Designing a minibinder for an Acinetobacter NIPSNAP domain-containing protein

A phenylalanine on a loop, with prolines close by, marks this site on a NIPSNAP domain-containing protein from Acinetobacter. The binder is a helical protein of 70 residues. All structures and binding effects here are computed, and confirming them would take experiments.

Target sequence: MIYELRHYKFTPENWSKYLKLFNDKCLPIRLDNYGILKGKWNIEQDGYIHFYHLWQYESLEHRHLLRQELAKIQSWQEDFIQYAAPLIHEQDLKVLNLTDRNNNFNFQRNLNIYEIDCKVSTLKNVINSVAENNKDNIQLNIVEFPNPNEIILFSESQKNIENLNIKNIKHTTLKMI

Starting binder: MDFDPKLPDGASLAQFLKLYREEKIEASLKAIAEDPNLTPEEKEDAAERIRRARRIARRLIEEADRARKQ

Computed backbone of the complex, before any changes:
């Protein structure tokens, strides 16, 4: 089981247009047949709308097959991608593996996301430290791509995260949409 | 490793990943090999994690290339 965290950046005008296309075209075409949408959130920051959406797949191989099948759908290309893609100012993609340090996190809520960049070969130490100090309402993930020294923490509430092996940490509070 | 590039639609993603990811992988592997604070076991573990990220990048590139041709 893997997760794909997508992060798109929009001007406010383009966000309004994109959200309509996402709801009217993307979701009805995909349903639960091309990955499972776990949640979607946004935040306005520095004059831009930041859109985060999280997808679950059985494996990276299965994701690859499902994305190939999705690309064959004519309405996906002609009714969604053609109009939606030019609206995106910037985008980012992370492939996540779930750690064994989780407690059935409910994504249908506002979200705190922590992007934790770790020193080489210290992930286990940082994971154990974070999990011991934050036992409830979290999901800890290892980033497989692009930065294999990164941990992603999802939490319901703000957390205090300190470890000497952390090189950098970014916290974002997101509103469920 | 600083991976905050602009990522356009799937077709453009494939081109971008090819240029950007290979350079970052090579730099990361070199940095691991030259790090005096890592044991040989730690170096191999870190290198394998980088190689796995490279395999994932290649799959994402192939996916985006196929989408662009269709």
């Amino acid at each position: 089981m893997i997760y794909e965290l997508r992060h798109y950046k929009f001007t406010p005008e383009n966000w309004s247009k994109y959200l309509k296309l996402f709801n009217d075209k993307c979701l009805p075409i995909r349903l639960d047949n091309y990955g499972i949408l776990k949640g979607k959130w946004n935040i306005e920051q520095d004059g831009y709308i930041h859109f985060y959406h999280l997808w679950q797949y059985e494996s990276l191989e299965h994701r690859h097959l499902l994305r190939q099948e999705l690309a064959k759908i004519q309405s996906w290309q002609e009714d969604f991608i053609q109009y939606a893609a030019p609206l995106i100012h910037e985008q980012d993609l992370k492939v996540l593996n779930l750690t064994d340090r989780n407690n059935n996190f409910n994504f249908q809520r506002n979200l705190n996301i922590y992007e934790i960049d770790c020193k080489v070969s210290t992930l286990k130490n940082v994971i154990n430290s974070v999990a011991e100090n934050n036992k409830d309402n979290i999901q800890l993930n290892i980033v497989e791509f692009p930065n294999p020294n990164e941990i992603i923490l999802f939490s319901e509430s703000q957390k205090n995260i300190e470890n000497l092996n952390i090189k950098n940490i970014k916290h974002t509070t997101l509103k469920m949409i | 490793m600083d991976f905050d590039p602009k990522l356009p639609d799937g077709a453009s993603l494939a081109q971008f990943l090819k240029l950007y990811r290979e350079e970052k992988i090579e730099a990361s592997l070199k940095a691991i090999a030259e790090d005096p604070n890592l044991t040989p076991e730690e170096k191999e573990d870190a290198a394998e994690r980088i190689r796995r990220a490279r395999r994932i990048a290649r799959r994402l590139i192939e996916e985006a290339d196929r989408a662009r041709k269709q």

At the start, the binder's first and third helices meet around target F145, and the third also reaches a target helix carrying E61, R63 and H64. Each step mutates the best design so far and is compared with it.

Step 1. Problem: What does D9M/R49W, in the binder's opening loop and third helix, do? Solution: The pair is predicted to impair binding severely and is dropped. D9 only grazes target Q91, while R49 lies against target L123 and P148 and hydrogen-bonds to the P148 backbone. The variant has no reliable pose, so its contacts cannot be read, and neither mutation can be singled out.

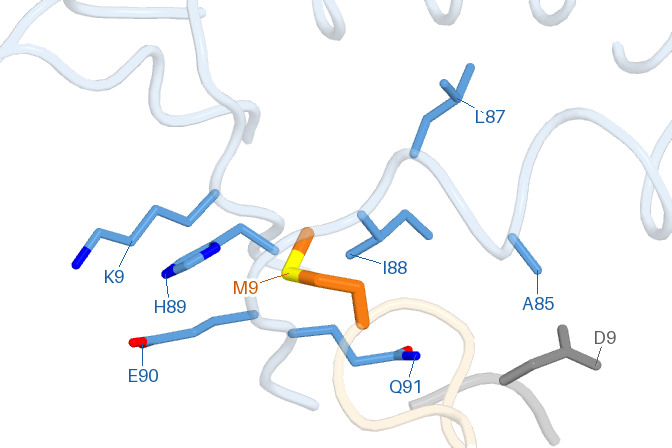
D9M, overlaid on the earlier pose, with the old side chain gray, the new one orange and target residues, including H89, E90 and Q91, blue. In every panel, a dashed line is a polar contact in that particular model; the text follows the consensus of the predictions, so the two can differ.

Step 2. Problem: How does R49Q fare alone? Solution: It is expected to reduce affinity sharply, and R49 stays. Again no dependable pose emerges. Arginine's reach and hydrogen bonding near target P148 probably help seat the binder, a role neither glutamine nor tryptophan seems to fill.

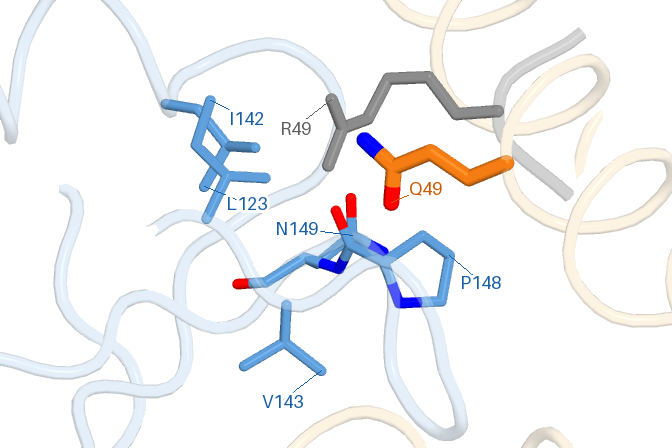
R49Q, overlaid on the earlier pose, near target L123, I142 and P148.

Step 3. Problem: What follows from F16S in the first helix? Solution: This mutation is predicted to improve binding and is carried forward. F16 has no stable target contact, whereas S16 nestles against target F145 and P146 in a shifted pose. Binder Y20 now touches F145 and hydrogen-bonds to the P146 backbone, and binder L60 reaches target L93. Some contacts go, including binder R21 with F145 and binder A53 with P148. The smaller side chain may let the helix settle closer to the loop.

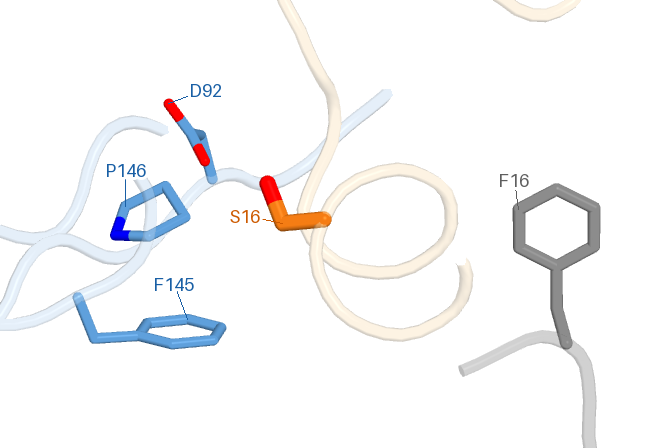
F16S beside target D92, F145 and P146, with the old binder overlaid on the new pose.

Step 4. Problem: Does R58N in the third helix matter? Solution: Predicted binding is essentially unchanged, so R58 remains. Neither side chain makes lasting contact with the target, which fits a position outside the interface.

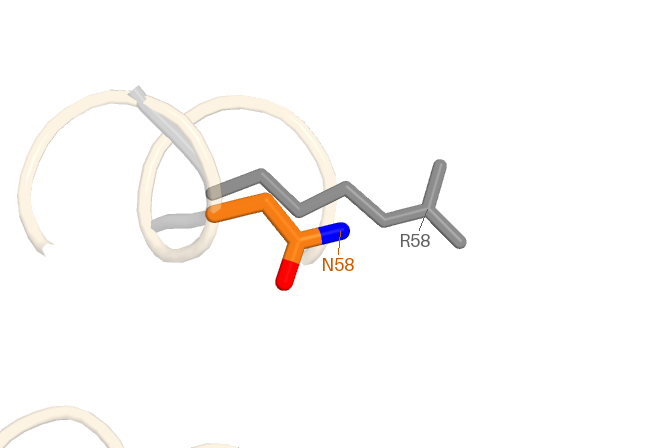
R58N, with no target residue near enough to draw.

Step 5. Problem: What about R59L, one position along? Solution: The leucine is expected to enhance affinity and joins the best design so far. R59 forms a salt bridge with target E61 and touches H64; L59 rests on target L60 and H64. Binder R55 takes over the bridge to E61, and binder E63 gains one to target R67. The design apparently adds hydrophobic packing while a neighbor preserves the charge pairing.

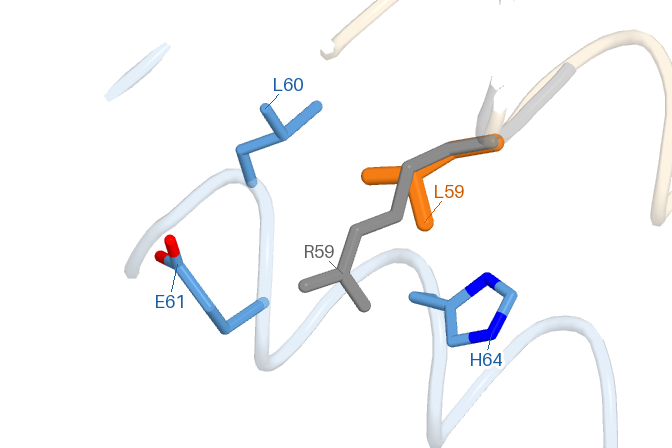
R59L with target L60, E61 and H64.

Step 6. Problem: How does the first helix respond to Y20D? Solution: A large loss of affinity is predicted, and Y20 is retained. The tyrosine covers target F145 and P146 and bonds to the P146 backbone, while aspartate holds no contact. The pose moves, binder L13 and S16 leave F145, and L13 loses its backbone hydrogen bond to target Q91. A short, charged side chain seems ill suited to this nonpolar patch.

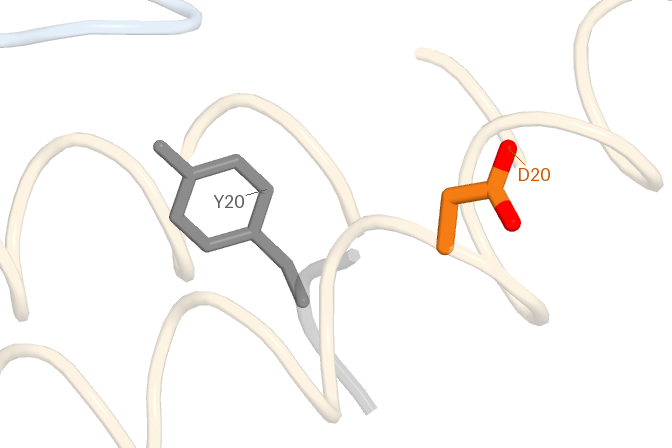
Y20D, with the old binder overlaid on the new pose and no target residue within drawing range.

Step 7. Problem: What is the effect of A11H in the opening loop? Solution: Affinity is expected to stay about level, and the mutation is not adopted. A11 brushes target E90, whereas H11 leans on target D92, and the backbone of binder S12 gains a hydrogen bond to E90. New contacts evidently need not bring a net gain.

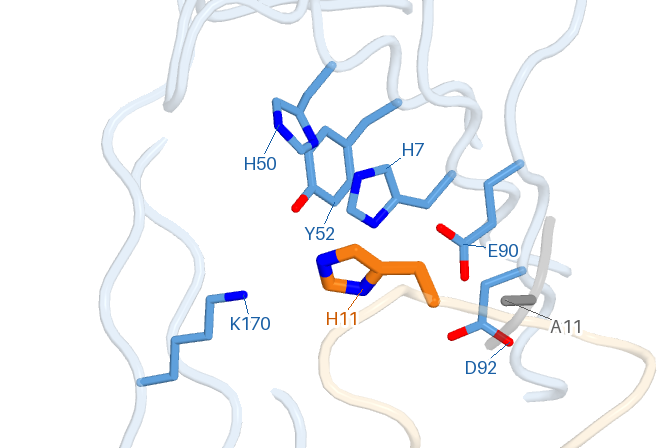
A11H near target H7, E90 and D92, with the old binder overlaid on the new pose.

Step 8. Problem: What happens with L17S/E63D, in the first and third helices? Solution: Together they are predicted to impair binding greatly, and both are discarded. L17 touches target F145, but S17 does not. Binder E63 forms salt bridges with target R6, R63 and R67; the shorter D63 keeps the one to R63 and picks up target H64. The pose shifts, separating binder L13 from target Q91. Lost packing, lost charge pairs or both could be responsible.

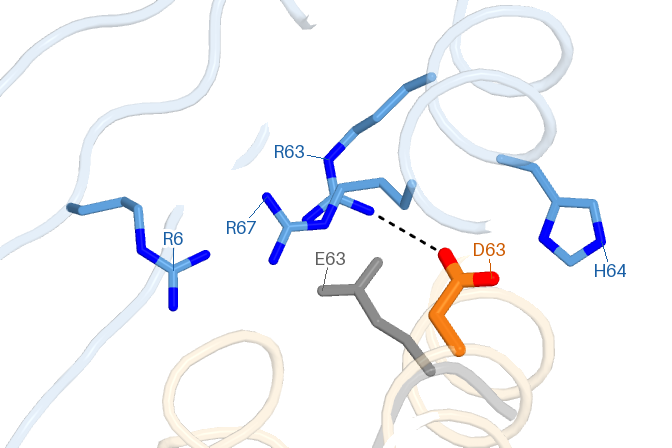
E63D among target R6, R63, H64 and R67.

Step 9. Problem: What does I56L do in the third helix? Solution: It is expected to reduce affinity markedly, so I56 stays. Isoleucine fits among target L60, V95, E144 and F145. Leucine loses E144, and in the altered pose binder L13 and S16 slip off F145. The two side chains are equal in size but branch differently, suggesting that shape matters here.

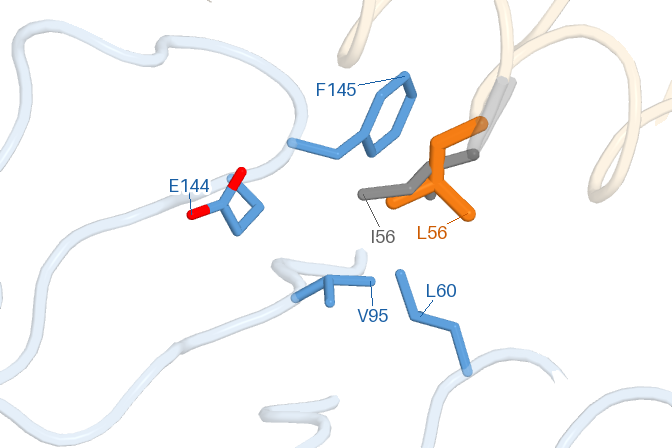
I56L with target L60, V95, E144 and F145.

Step 10. Problem: And L7I, in the opening loop? Solution: No appreciable change in binding is predicted, and L7 is kept. Leucine has no persistent contact, and isoleucine merely skims target P146. Branching probably matters little this far toward the edge.

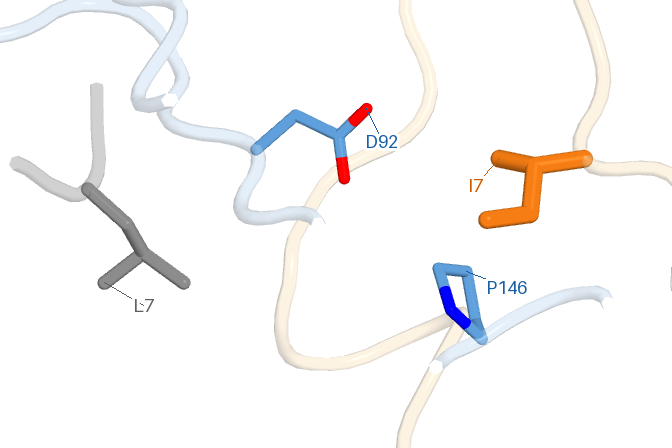
L7I near target D92 and P146, with the old binder overlaid on the new pose.

Step 11. Problem: What comes of S16A in the first helix? Solution: Expected affinity falls steeply, and S16 remains. Alanine does not hold serine's contacts with target F145 and P146. The pose changes, and binder L13 loses both F145 and its backbone bond to target Q91. Since phenylalanine also fares worse, the position may need a side chain both small and polar, although no serine hydrogen bond to the target is seen.

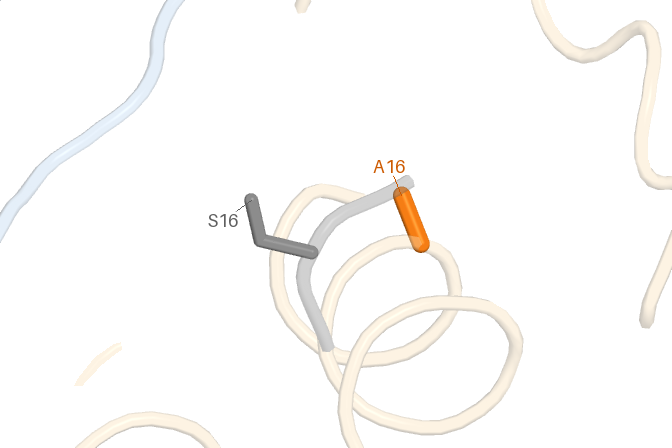
S16A, with the old binder overlaid on the new pose and no target residue close enough to show.

Step 12. Problem: How does Y20L compare with the tyrosine? Solution: Leucine is predicted to impair binding substantially and is set aside. It still touches target F145 and P146 but cannot make the hydrogen bond to the P146 backbone. The binder shifts, and its R55 loses target E61. Nonpolar contact alone appears insufficient.

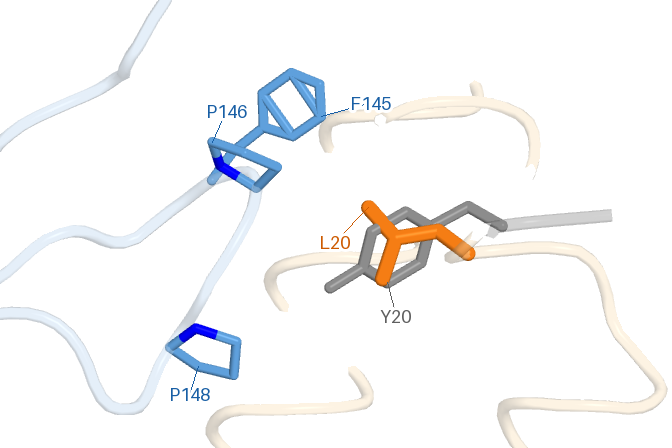
Y20L with target F145, P146 and P148.

Step 13. Problem: What does R54Q/R66Y do in the third helix? Solution: The pair is predicted to improve binding, and both mutations are carried forward. Position 54 has no steady contact before or after. R66 touches target Q68, while Y66 extends across Q68, A71 and K72. Binder E63 trades its salt bridge with target R67 for a hydrogen bond and packing with H64. The ring's broader coverage is a plausible cause, but neither mutation is tested alone.

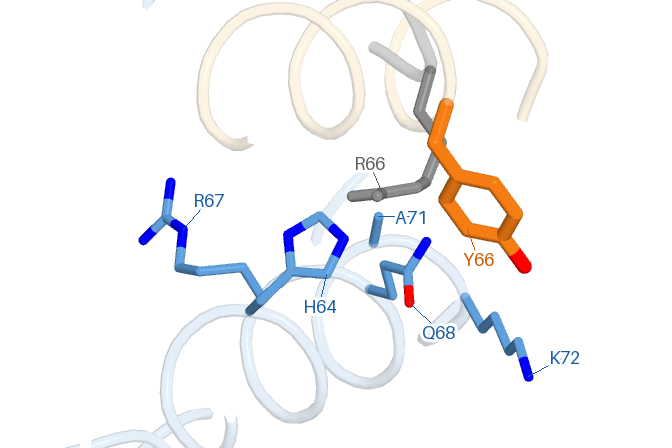
R66Y beside target Q68, A71 and K72.

Step 14. Problem: What is the outcome of I56Y in the same helix? Solution: It is expected to reduce affinity heavily and is not kept. Tyrosine touches target L60, V95, E144 and F145, just as isoleucine does, while binder E63 swaps target H64 for R67. These contacts do not explain the loss. Taken with I56L, it suggests a pocket that suits isoleucine's particular shape.

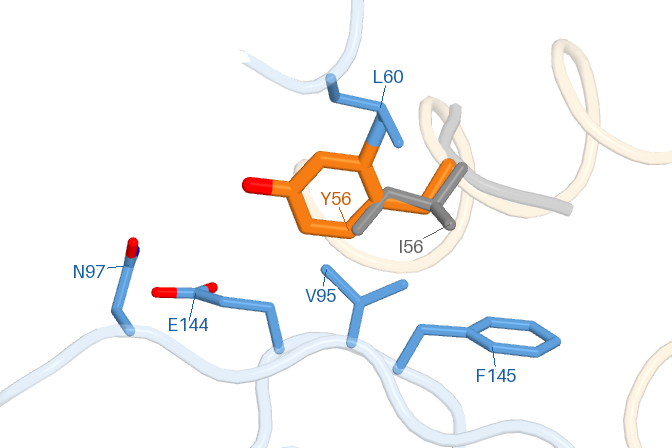
I56Y among target L60, V95, E144 and F145.

Step 15. Problem: What results from Y20A in the first helix? Solution: Predicted binding becomes far weaker, and Y20 stays. Alanine loses the packing on target F145 and P146 and the backbone hydrogen bond. As the pose moves, binder L13 leaves F145 and binder L60 leaves target L93. Aspartate, leucine and alanine all lack tyrosine's ring and far-reaching hydroxyl, a combination that probably anchors this helix.

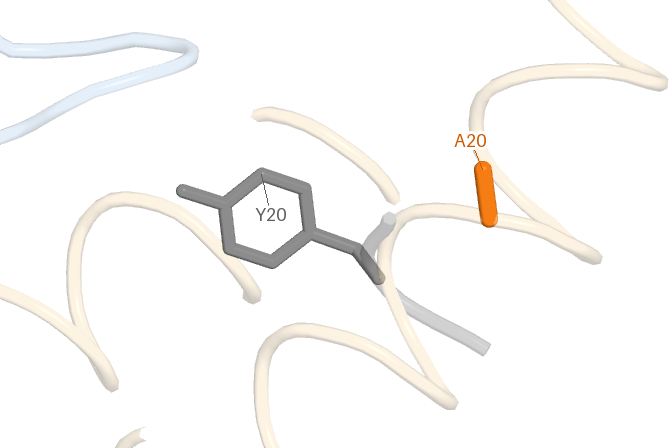
Y20A, with the old binder overlaid on the new pose and no target residue near enough to appear.

The best design overall comes from step 13 and carries F16S/R54Q/R59L/R66Y. It is predicted to bind far better than the starting design, with a confidently modelled interface.

Final binder: MDFDPKLPDGASLAQSLKLYREEKIEASLKAIAEDPNLTPEEKEDAAERIRRAQRIARLLIEEADYARKQ

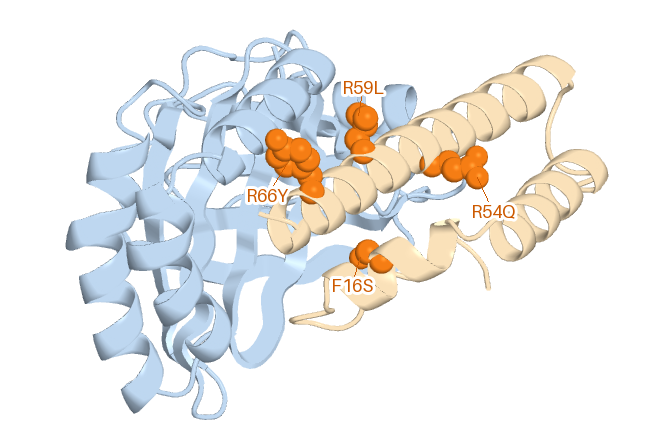
The final complex, with the target pale blue, the binder pale orange and side chains that differ from the start as orange spheres.

The predictions favor a binder that surrounds target F145 with hydrophobic L13, L17, I56, A57 and L60, a small polar S16, and a Y20 that also hydrogen-bonds to the target's P146 backbone. They favor arginine at binder position 49, beside target P148, and leucine at 59, against target L60 and H64. The favored design also lays Y66 along the target helix and pairs binder R52, R55 and E63 with target E144, E61 and R63, respectively. Binder positions 7, 11 and 58 appear indifferent to the changes tried. The predictions argue against replacing R49 or Y20, putting phenylalanine or alanine at 16, reshaping I56, or combining L17S with E63D.